The starting design is a 72-residue minibinder that lays two helices and their connecting loop against a largely helical face of its target, a DUF1318 domain-containing protein from Enterobacterales.

Target sequence: MKAIYAGITAFFLLFSSASWALTLQDAKRQGLVGETLSGYLAPVNESAQAKEFADKINQARLEQYKKVAEQNGLRTEDVAKMAGKKLIDRAPSGEYVKGINGLWLKK

Starting binder sequence: QNIITILKKIAEFLENRVLDILMKKLGLEDDDGELFGGEESDSDPEEVRFLFNIYKFLEFIISILSKILANQ

The predicted pose of the binder on its target:
Amino acid sequence: MKAIYAGITAFFLLFSSASWALTLQDAKRQGLVGETLSGYLAPVNESAQAKEFADKINQARLEQYKKVAEQNGLRTEDVAKMAGKKLIDRAPSGEYVKGINGLWLKK
Amino acid sequence: QNIITILKKIAEFLENRVLDILMKKLGLEDDDGELFGGEESDSDPEEVRFLFNIYKFLEFIISILSKILANQ
Repeated sequence: MKAIYAGITAFFLLFSSASWALTLQDAKRQGLVGETLSGYLAPVNESAQAKEFADKINQARLEQYKKVAEQNGLRTEDVAKMAGKKLIDRAPSGEYVKGINGLWLKK
Repeated sequence: QNIITILKKIAEFLENRVLDILMKKLGLEDDDGELFGGEESDSDPEEVRFLFNIYKFLEFIISILSKILANQ
């Protein structure tokens, strides 16, 4: 009857506005990805979702690290590592960061 | 022991100076890891490289001194 369709429609509307805005901040707060000392995100739980999200962000980071490194006479890896150190240091309580031993630490 | 502490503070200062410059160029100053078109910094690219090299040298010296003290 019409009430069932109205309930389904309202349910979809509630999900549509919430599920479309996954930001880097949200992904880090949910424990989907975390910062590493290399300057790149890593998936925390090794899910396909986490890996795809990390890969997308890391591609953009790589391009920017390359640009800044070239402009300043530095190696791309050195720029990335310095950024990674800062991002780990800034990470708020509740986010995951990956230490040099390869283990996750929740801040 | 005070010498190693002083060297660590100097290295930390240099690291923070280089990071402040690079974070602005990367567009990471106010963002939590999203890169939104970095701004051109006033800082000379050769100055950034020089400060980074001094920082690396200090970290190397601190590493050596720390190993010497740990072996005593």

All structures and binding outcomes described here are computational estimates, and none has been measured.

Along the binder's first helix, Glu15 forms a salt bridge with target Lys85, while Val18, Leu19, Leu22 and Met23 cover a patch made of target Leu74, Met82, Ala83 and Lys86. Binder Lys25 and Leu26 continue the contact around target Val68. The acidic loop passes target Arg90, Lys28 and Arg61, hydrogen-bonding to them through its backbone. The second helix rests on target Asn72, Gly73 and Leu74 and brings its Phe52 against target Met82.

## Round 1: p.Leu26Ile

Next to the starting design, our first incumbent, the p.Leu26Ile variant is predicted to bind the target about equally well. Both isomers fit against target Gln64, Tyr65, Val68 and Val79. Isoleucine adds a backbone hydrogen bond to Gln64, while the binder's loop gives up contacts with target Arg61 and Leu24. The site appears to accept either shape, and leucine stays.

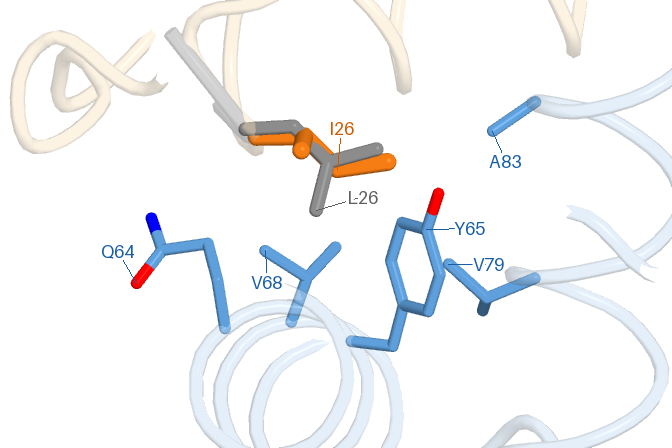
Close-up of p.Leu26Ile, with the old side chain in gray, the new one in orange, and target Gln64, Tyr65, Val68, Val79 and Ala83 in blue. Each close-up shows one of several predicted models, with close polar atoms joined by dashes; some don't hold up in repeat predictions, and the text doesn't count them.

## Round 2: p.Leu28Met

Modeling suggests that, with p.Leu28Met, the binder gains affinity for the target. Leucine at this loop position offers only a backbone hydrogen bond to target Arg90. Methionine keeps that bond and also lies against target Arg61 and Tyr65, probably because its unbranched chain reaches farther. Binder Met23 and Leu35 pick up target Leu87 and Ala60, respectively, although binder Gly33 loses its bond to Arg61. This variant becomes the incumbent.

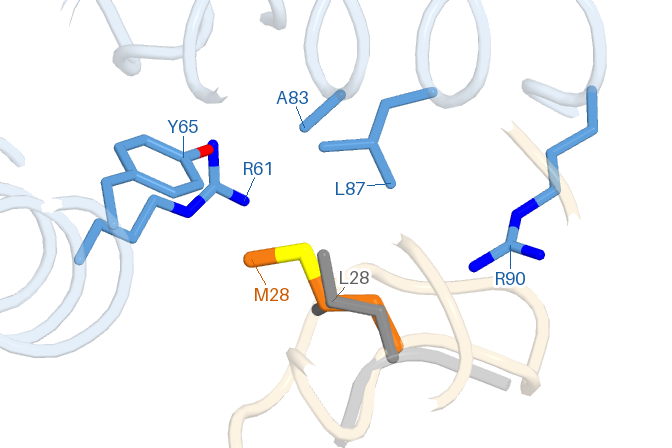
The p.Leu28Met site with target Arg61, Tyr65, Ala83, Leu87 and Arg90.

## Round 3: p.Asp31Pro

The affinity computed for p.Asp31Pro marks a steep decline from the incumbent. The loop aspartate only grazes target Lys28 and Arg90, yet with proline the binder cannot be placed reliably. Proline restricts the backbone and lacks an amide hydrogen, so it may prevent a shape the loop needs. Aspartate is retained.

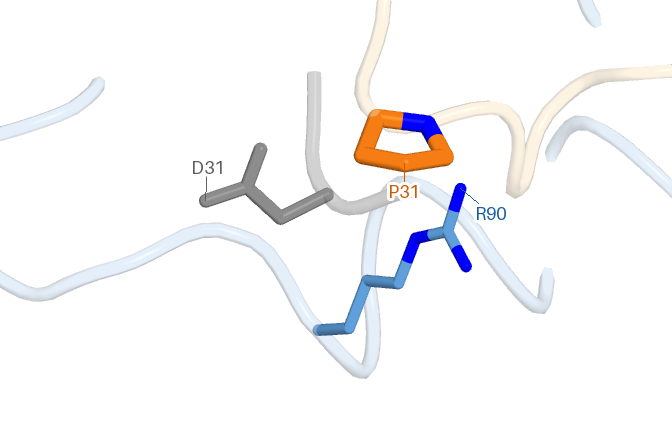
The p.Asp31Pro variant laid onto the earlier design's pose, beside target Arg90.

## Round 4: p.Phe52Arg

Predicted affinity for the p.Phe52Arg variant goes down sharply. From the second helix, phenylalanine presses against target Leu74, Asp78 and Met82, whereas the arginine variant has no convincing bound arrangement. Although arginine could in principle pair with Asp78, this mostly nonpolar patch seems to need the hydrophobic ring. The substitution is discarded.

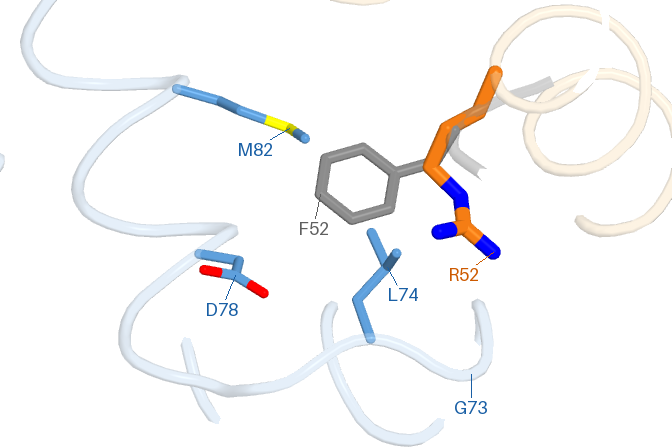
The p.Phe52Arg site with target Gly73, Leu74, Asp78 and Met82.

## Round 5: p.Asp31Glu

Next to the incumbent, the p.Asp31Glu variant is predicted to bind less well. Aspartate brushes target Lys28 and Arg90, while glutamate, longer by one methylene, hydrogen-bonds to target Gln25. The contacts alone do not explain the decline, though an exposed hydrogen bond often gains little over bonding to water. Aspartate stays.

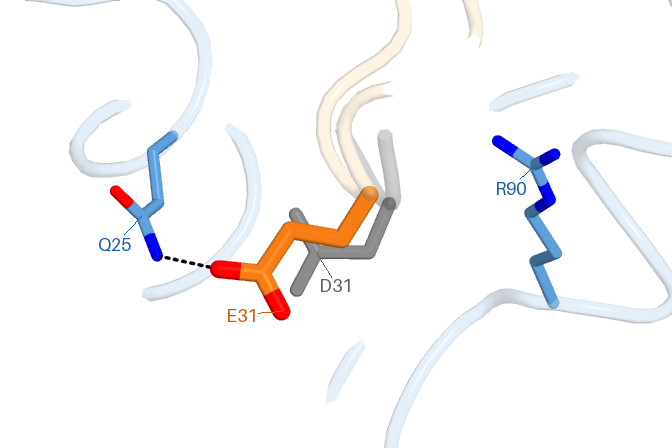
The p.Asp31Glu site with target Gln25 and Arg90.

## Round 6: p.Glu29Met

Modeling suggests that p.Glu29Met costs the binder affinity. Glutamate makes a backbone hydrogen bond to target Arg90, and with methionine the binder's placement becomes uncertain. A long hydrophobic side chain may be poorly suited to this polar stretch of loop, but there are no dependable contacts to confirm it. The incumbent stands.

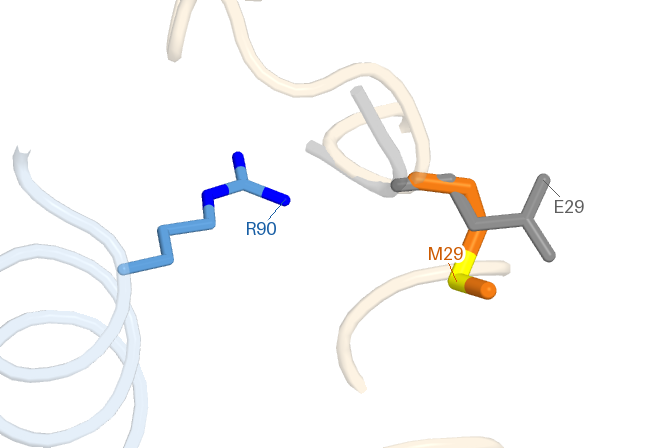
The p.Glu29Met site beside target Arg90.

## Round 7: p.Arg49Lys

The affinity computed for p.Arg49Lys shows no real departure from the incumbent. Arginine, on the second helix, lies over target Gly73 and Leu74, while lysine touches only Gly73. Both are long and positively charged, and the missing contact appears to matter little. Arginine is kept.

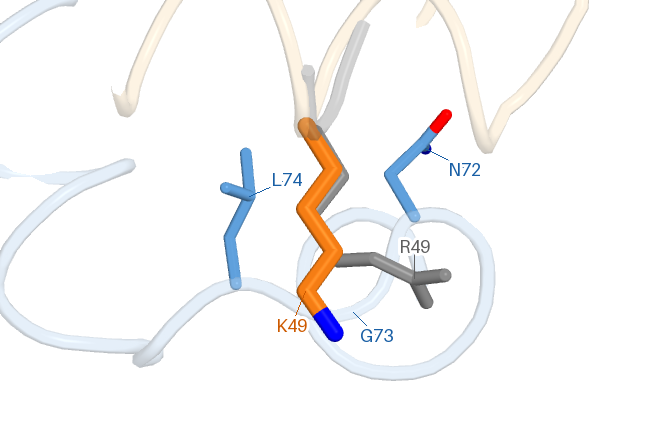
The p.Arg49Lys site with target Asn72, Gly73 and Leu74.

## Round 8: p.Lys25Met

Predicted affinity for the p.Lys25Met variant stays about the same. Lysine, on the first helix, rests against target Val68 and Asn72 and hydrogen-bonds to the latter. Methionine keeps the packing, extends it to target Gln71, and trades that bond for a backbone bond to target Gln64. Elsewhere, binder Val48 replaces Pro45 against Asn72, and binder Asp30 loses its bond to target Arg90. Gains and losses seem to cancel, and lysine remains.

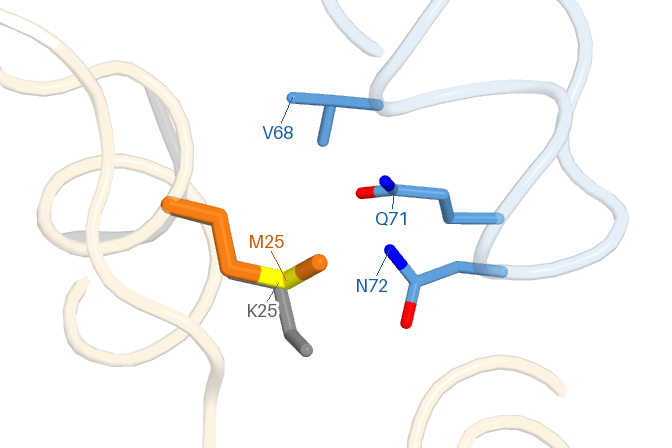
The p.Lys25Met site with target Val68, Gln71 and Asn72.

## Round 9: p.Asp30Glu

Next to the incumbent, the p.Asp30Glu variant is expected to bind about equally well. Either loop residue makes a backbone hydrogen bond to target Arg90. With both the charge and that bond preserved, the extra length apparently changes little. The substitution is not carried forward.

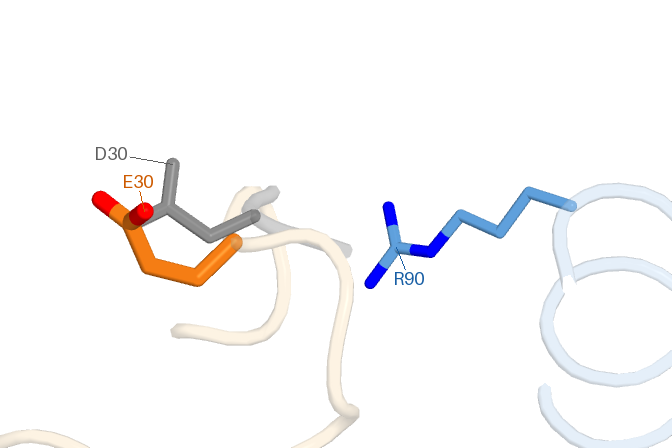
The p.Asp30Glu site beside target Arg90.

## Round 10: p.Leu19Gln

Modeling suggests that, with p.Leu19Gln, the binder gains a great deal of affinity. In the incumbent, this first-helix leucine contacts only target Met82. Glutamine lies against both Met82 and target Lys86, and binder Val48 gains contact with target Asn72. The position borders nonpolar and charged surface, which plausibly suits a side chain with a hydrocarbon stem and a polar tip, although such modest contact changes hardly account for the size of the gain. The variant becomes the incumbent.

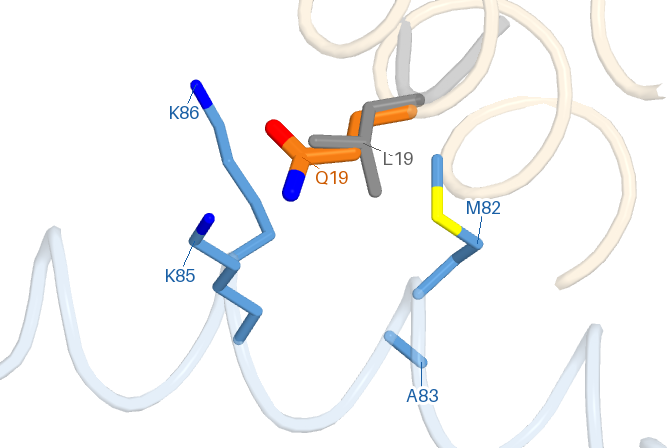
The p.Leu19Gln site with target Met82, Ala83, Lys85 and Lys86.

## Round 11: p.Asp30Gly

The affinity computed for p.Asp30Gly is essentially that of the incumbent. Aspartate now makes only glancing contact with target Arg90, as does glycine. In this arrangement of the loop, the side chain seems to contribute little. The incumbent is unchanged.

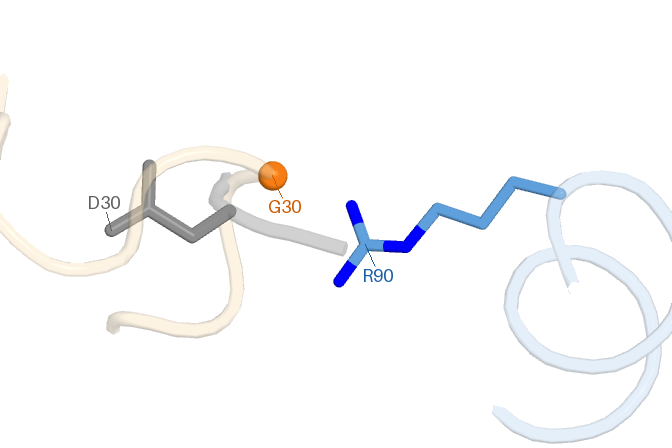
The p.Asp30Gly site beside target Arg90.

## Round 12: p.Asp31Pro

Predicted affinity for the p.Asp31Pro variant, now in the Gln19 background, goes down steeply. Aspartate skims target Arg90, whereas proline has no consistent partner and the binder shifts. Binder Glu29 finds target Gln64 and Lys67, and binder Leu35 bonds to target Arg61. However, binder Leu26 leaves target Val79, and binder Met28 leaves target Arg61 and Tyr65. A constrained loop probably displaces these neighbors from their packing sites. Proline is again rejected.

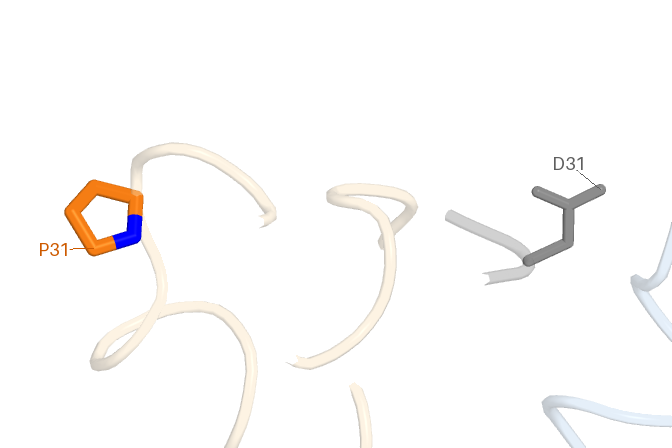
The p.Asp31Pro site with the old binder laid onto the new pose and no target residue near enough to draw.

## Round 13: p.Glu29Ser

Next to the incumbent, the p.Glu29Ser variant is predicted to bind better. Serine gives up glutamate's backbone hydrogen bond to target Arg90 and only grazes target Leu87, so the benefit is probably indirect. Binder Gln19 now hydrogen-bonds to the backbone of target Met82, binder Leu26 makes a backbone bond to target Gln64, and binder Asp30 replaces Met23 against target Lys86. Bonds from binder Met28 and Glu34 to target Arg90 and Leu24, respectively, are lost. A small polar residue may let the loop and helix settle more favorably. This variant becomes the incumbent.

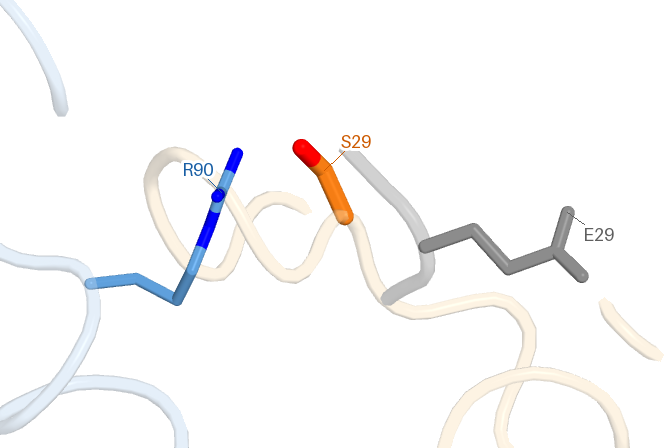
The p.Glu29Ser site beside target Arg90.

## Round 14: p.Asp30Gly

Modeling suggests that p.Asp30Gly, now beside Ser29, lowers the binder's affinity. Aspartate lies against target Lys86, while glycine instead makes a backbone bond to target Arg90. Binder Met23 and Met28 recover their earlier contacts, but binder Gln19 loses its bond to target Met82, and a bond present in the incumbent between binder Gly33 and target Arg61 also goes. The once neutral substitution probably hurts because the side chain has acquired a role. Aspartate is retained.

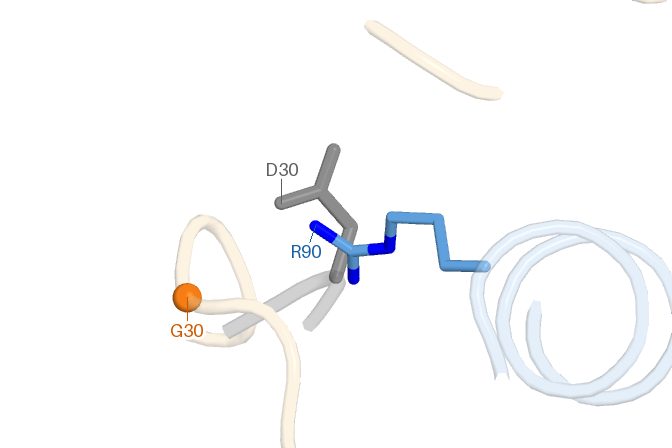
The p.Asp30Gly site near target Arg90, with the old binder laid onto the new pose.

## Round 15: p.Ile10Pro

The affinity computed for p.Ile10Pro shows no clear departure from the incumbent. Neither residue makes lasting contact with the target, which probably explains the indifference. Proline commonly disrupts helices, however, so this result is no assurance that the first helix remains as stable. Isoleucine stays.

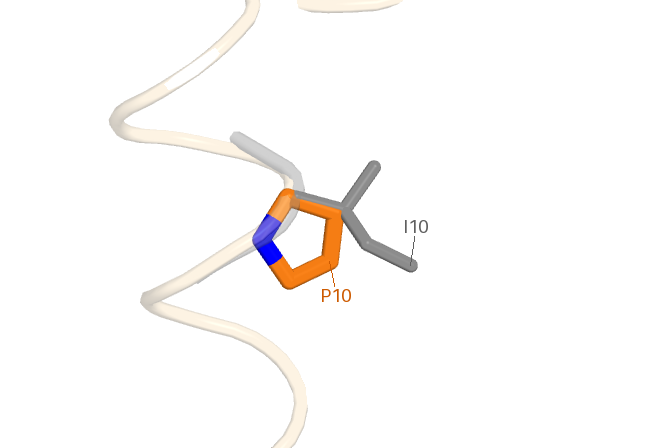
The p.Ile10Pro site, with no target residue near enough to draw.

## Round 16: p.Arg49Lys

Predicted affinity for the p.Arg49Lys variant, now with Gln19 and Ser29 present, stays about the same. This time lysine matches arginine in touching both target Gly73 and Leu74. The two appear interchangeable in either background, and arginine remains.

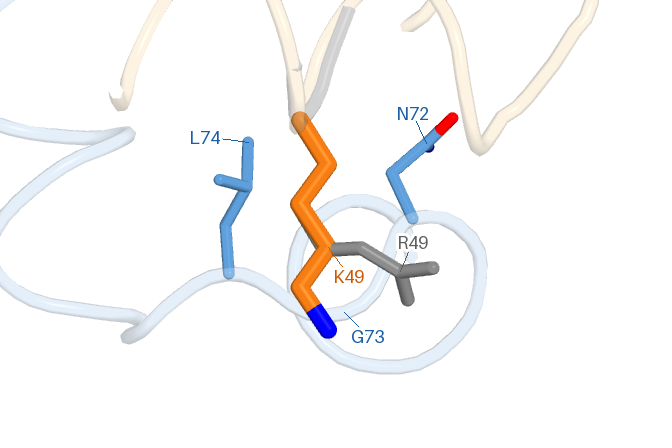
The p.Arg49Lys site with target Asn72, Gly73 and Leu74.

## Round 17: p.Phe52His

Next to the incumbent, the p.Phe52His variant is predicted to bind far worse. Histidine meets the same target residues as phenylalanine, Leu74, Asp78 and Met82, though binder Gln19 loses its hydrogen bond to Met82. Together with the arginine result, this suggests that the site depends on hydrophobic bulk, which a smaller, polar ring supplies poorly. Phenylalanine is kept.

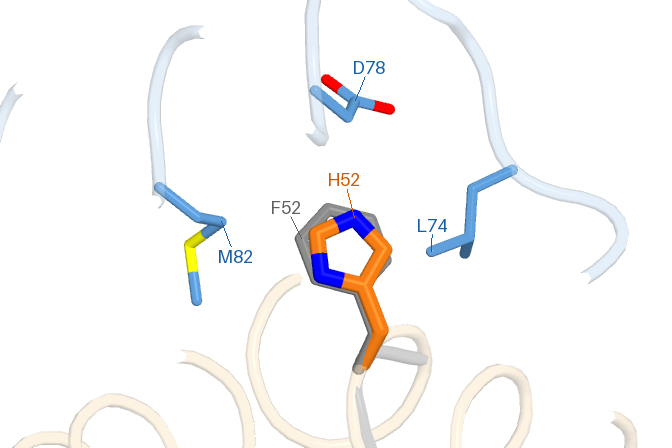
The p.Phe52His site with target Leu74, Asp78 and Met82.

## Round 18: p.Glu15Ile

Modeling suggests that, with p.Glu15Ile, the binder loses much of its affinity. Glutamate lies along target Lys85 and forms a salt bridge with it, whereas isoleucine finds no regular partner. The binder shifts, separating its Val18, Met23 and Lys25 from target Met82, Leu87 and Val68, respectively. New contacts made by binder Met23 and Met28 do not compensate. The salt bridge likely holds the first helix in register, and glutamate stays.

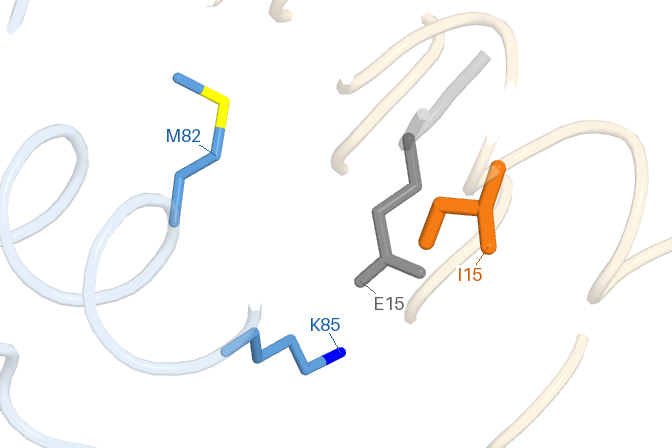
The p.Glu15Ile site with target Met82 and Lys85.

## What the target wants from a binder

The best design carries p.Leu19Gln, p.Leu28Met and p.Glu29Ser. It is predicted to bind far better than the starting design, and its interface is modeled with confidence.

Final binder sequence: QNIITILKKIAEFLENRVQDILMKKLGMSDDDGELFGGEESDSDPEEVRFLFNIYKFLEFIISILSKILANQ

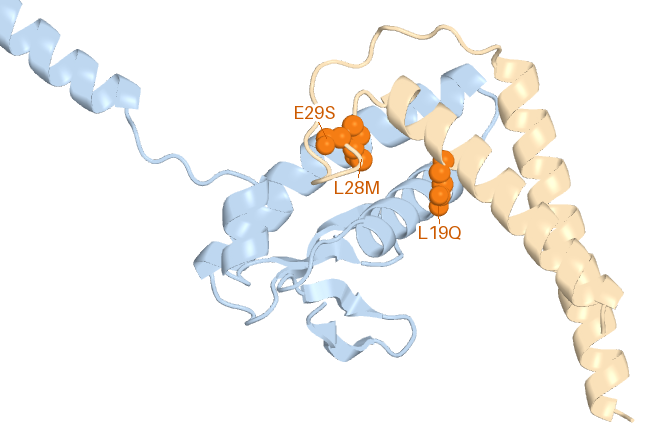
The whole final complex, with the target in pale blue, the binder in pale orange, and side chains that differ from the start as orange spheres.

The predictions favor a hydrophobic center with polar edges. Binder Phe52, joined by the untested Val18 and Leu22, covers the patch around target Leu74 and Met82. Leucine or isoleucine at binder position 26 fills the site by target Tyr65, Val68 and Val79, and methionine at 28 extends the packing to target Arg61. At the edge, the models favor binder Glu15 opposite target Lys85 and binder Gln19 between target Met82 and Lys86.

In the binder's loop, they favor a small polar serine at 29, accompanied by aspartates at 30 and 31. The final model also pairs binder Asp20, Asp31 and Glu39 with target Lys86, Arg90 and Lys67, respectively, consistent with a preference for acidic partners around the rim. Binder position 25 accepts lysine or methionine, and 49 accepts arginine or lysine.

The predictions weigh most heavily against arginine or histidine at binder position 52, proline at 31, and isoleucine in place of the salt-bridging Glu15. They also disfavor methionine at 29, glutamate at 31 and, once Ser29 is present, glycine at 30.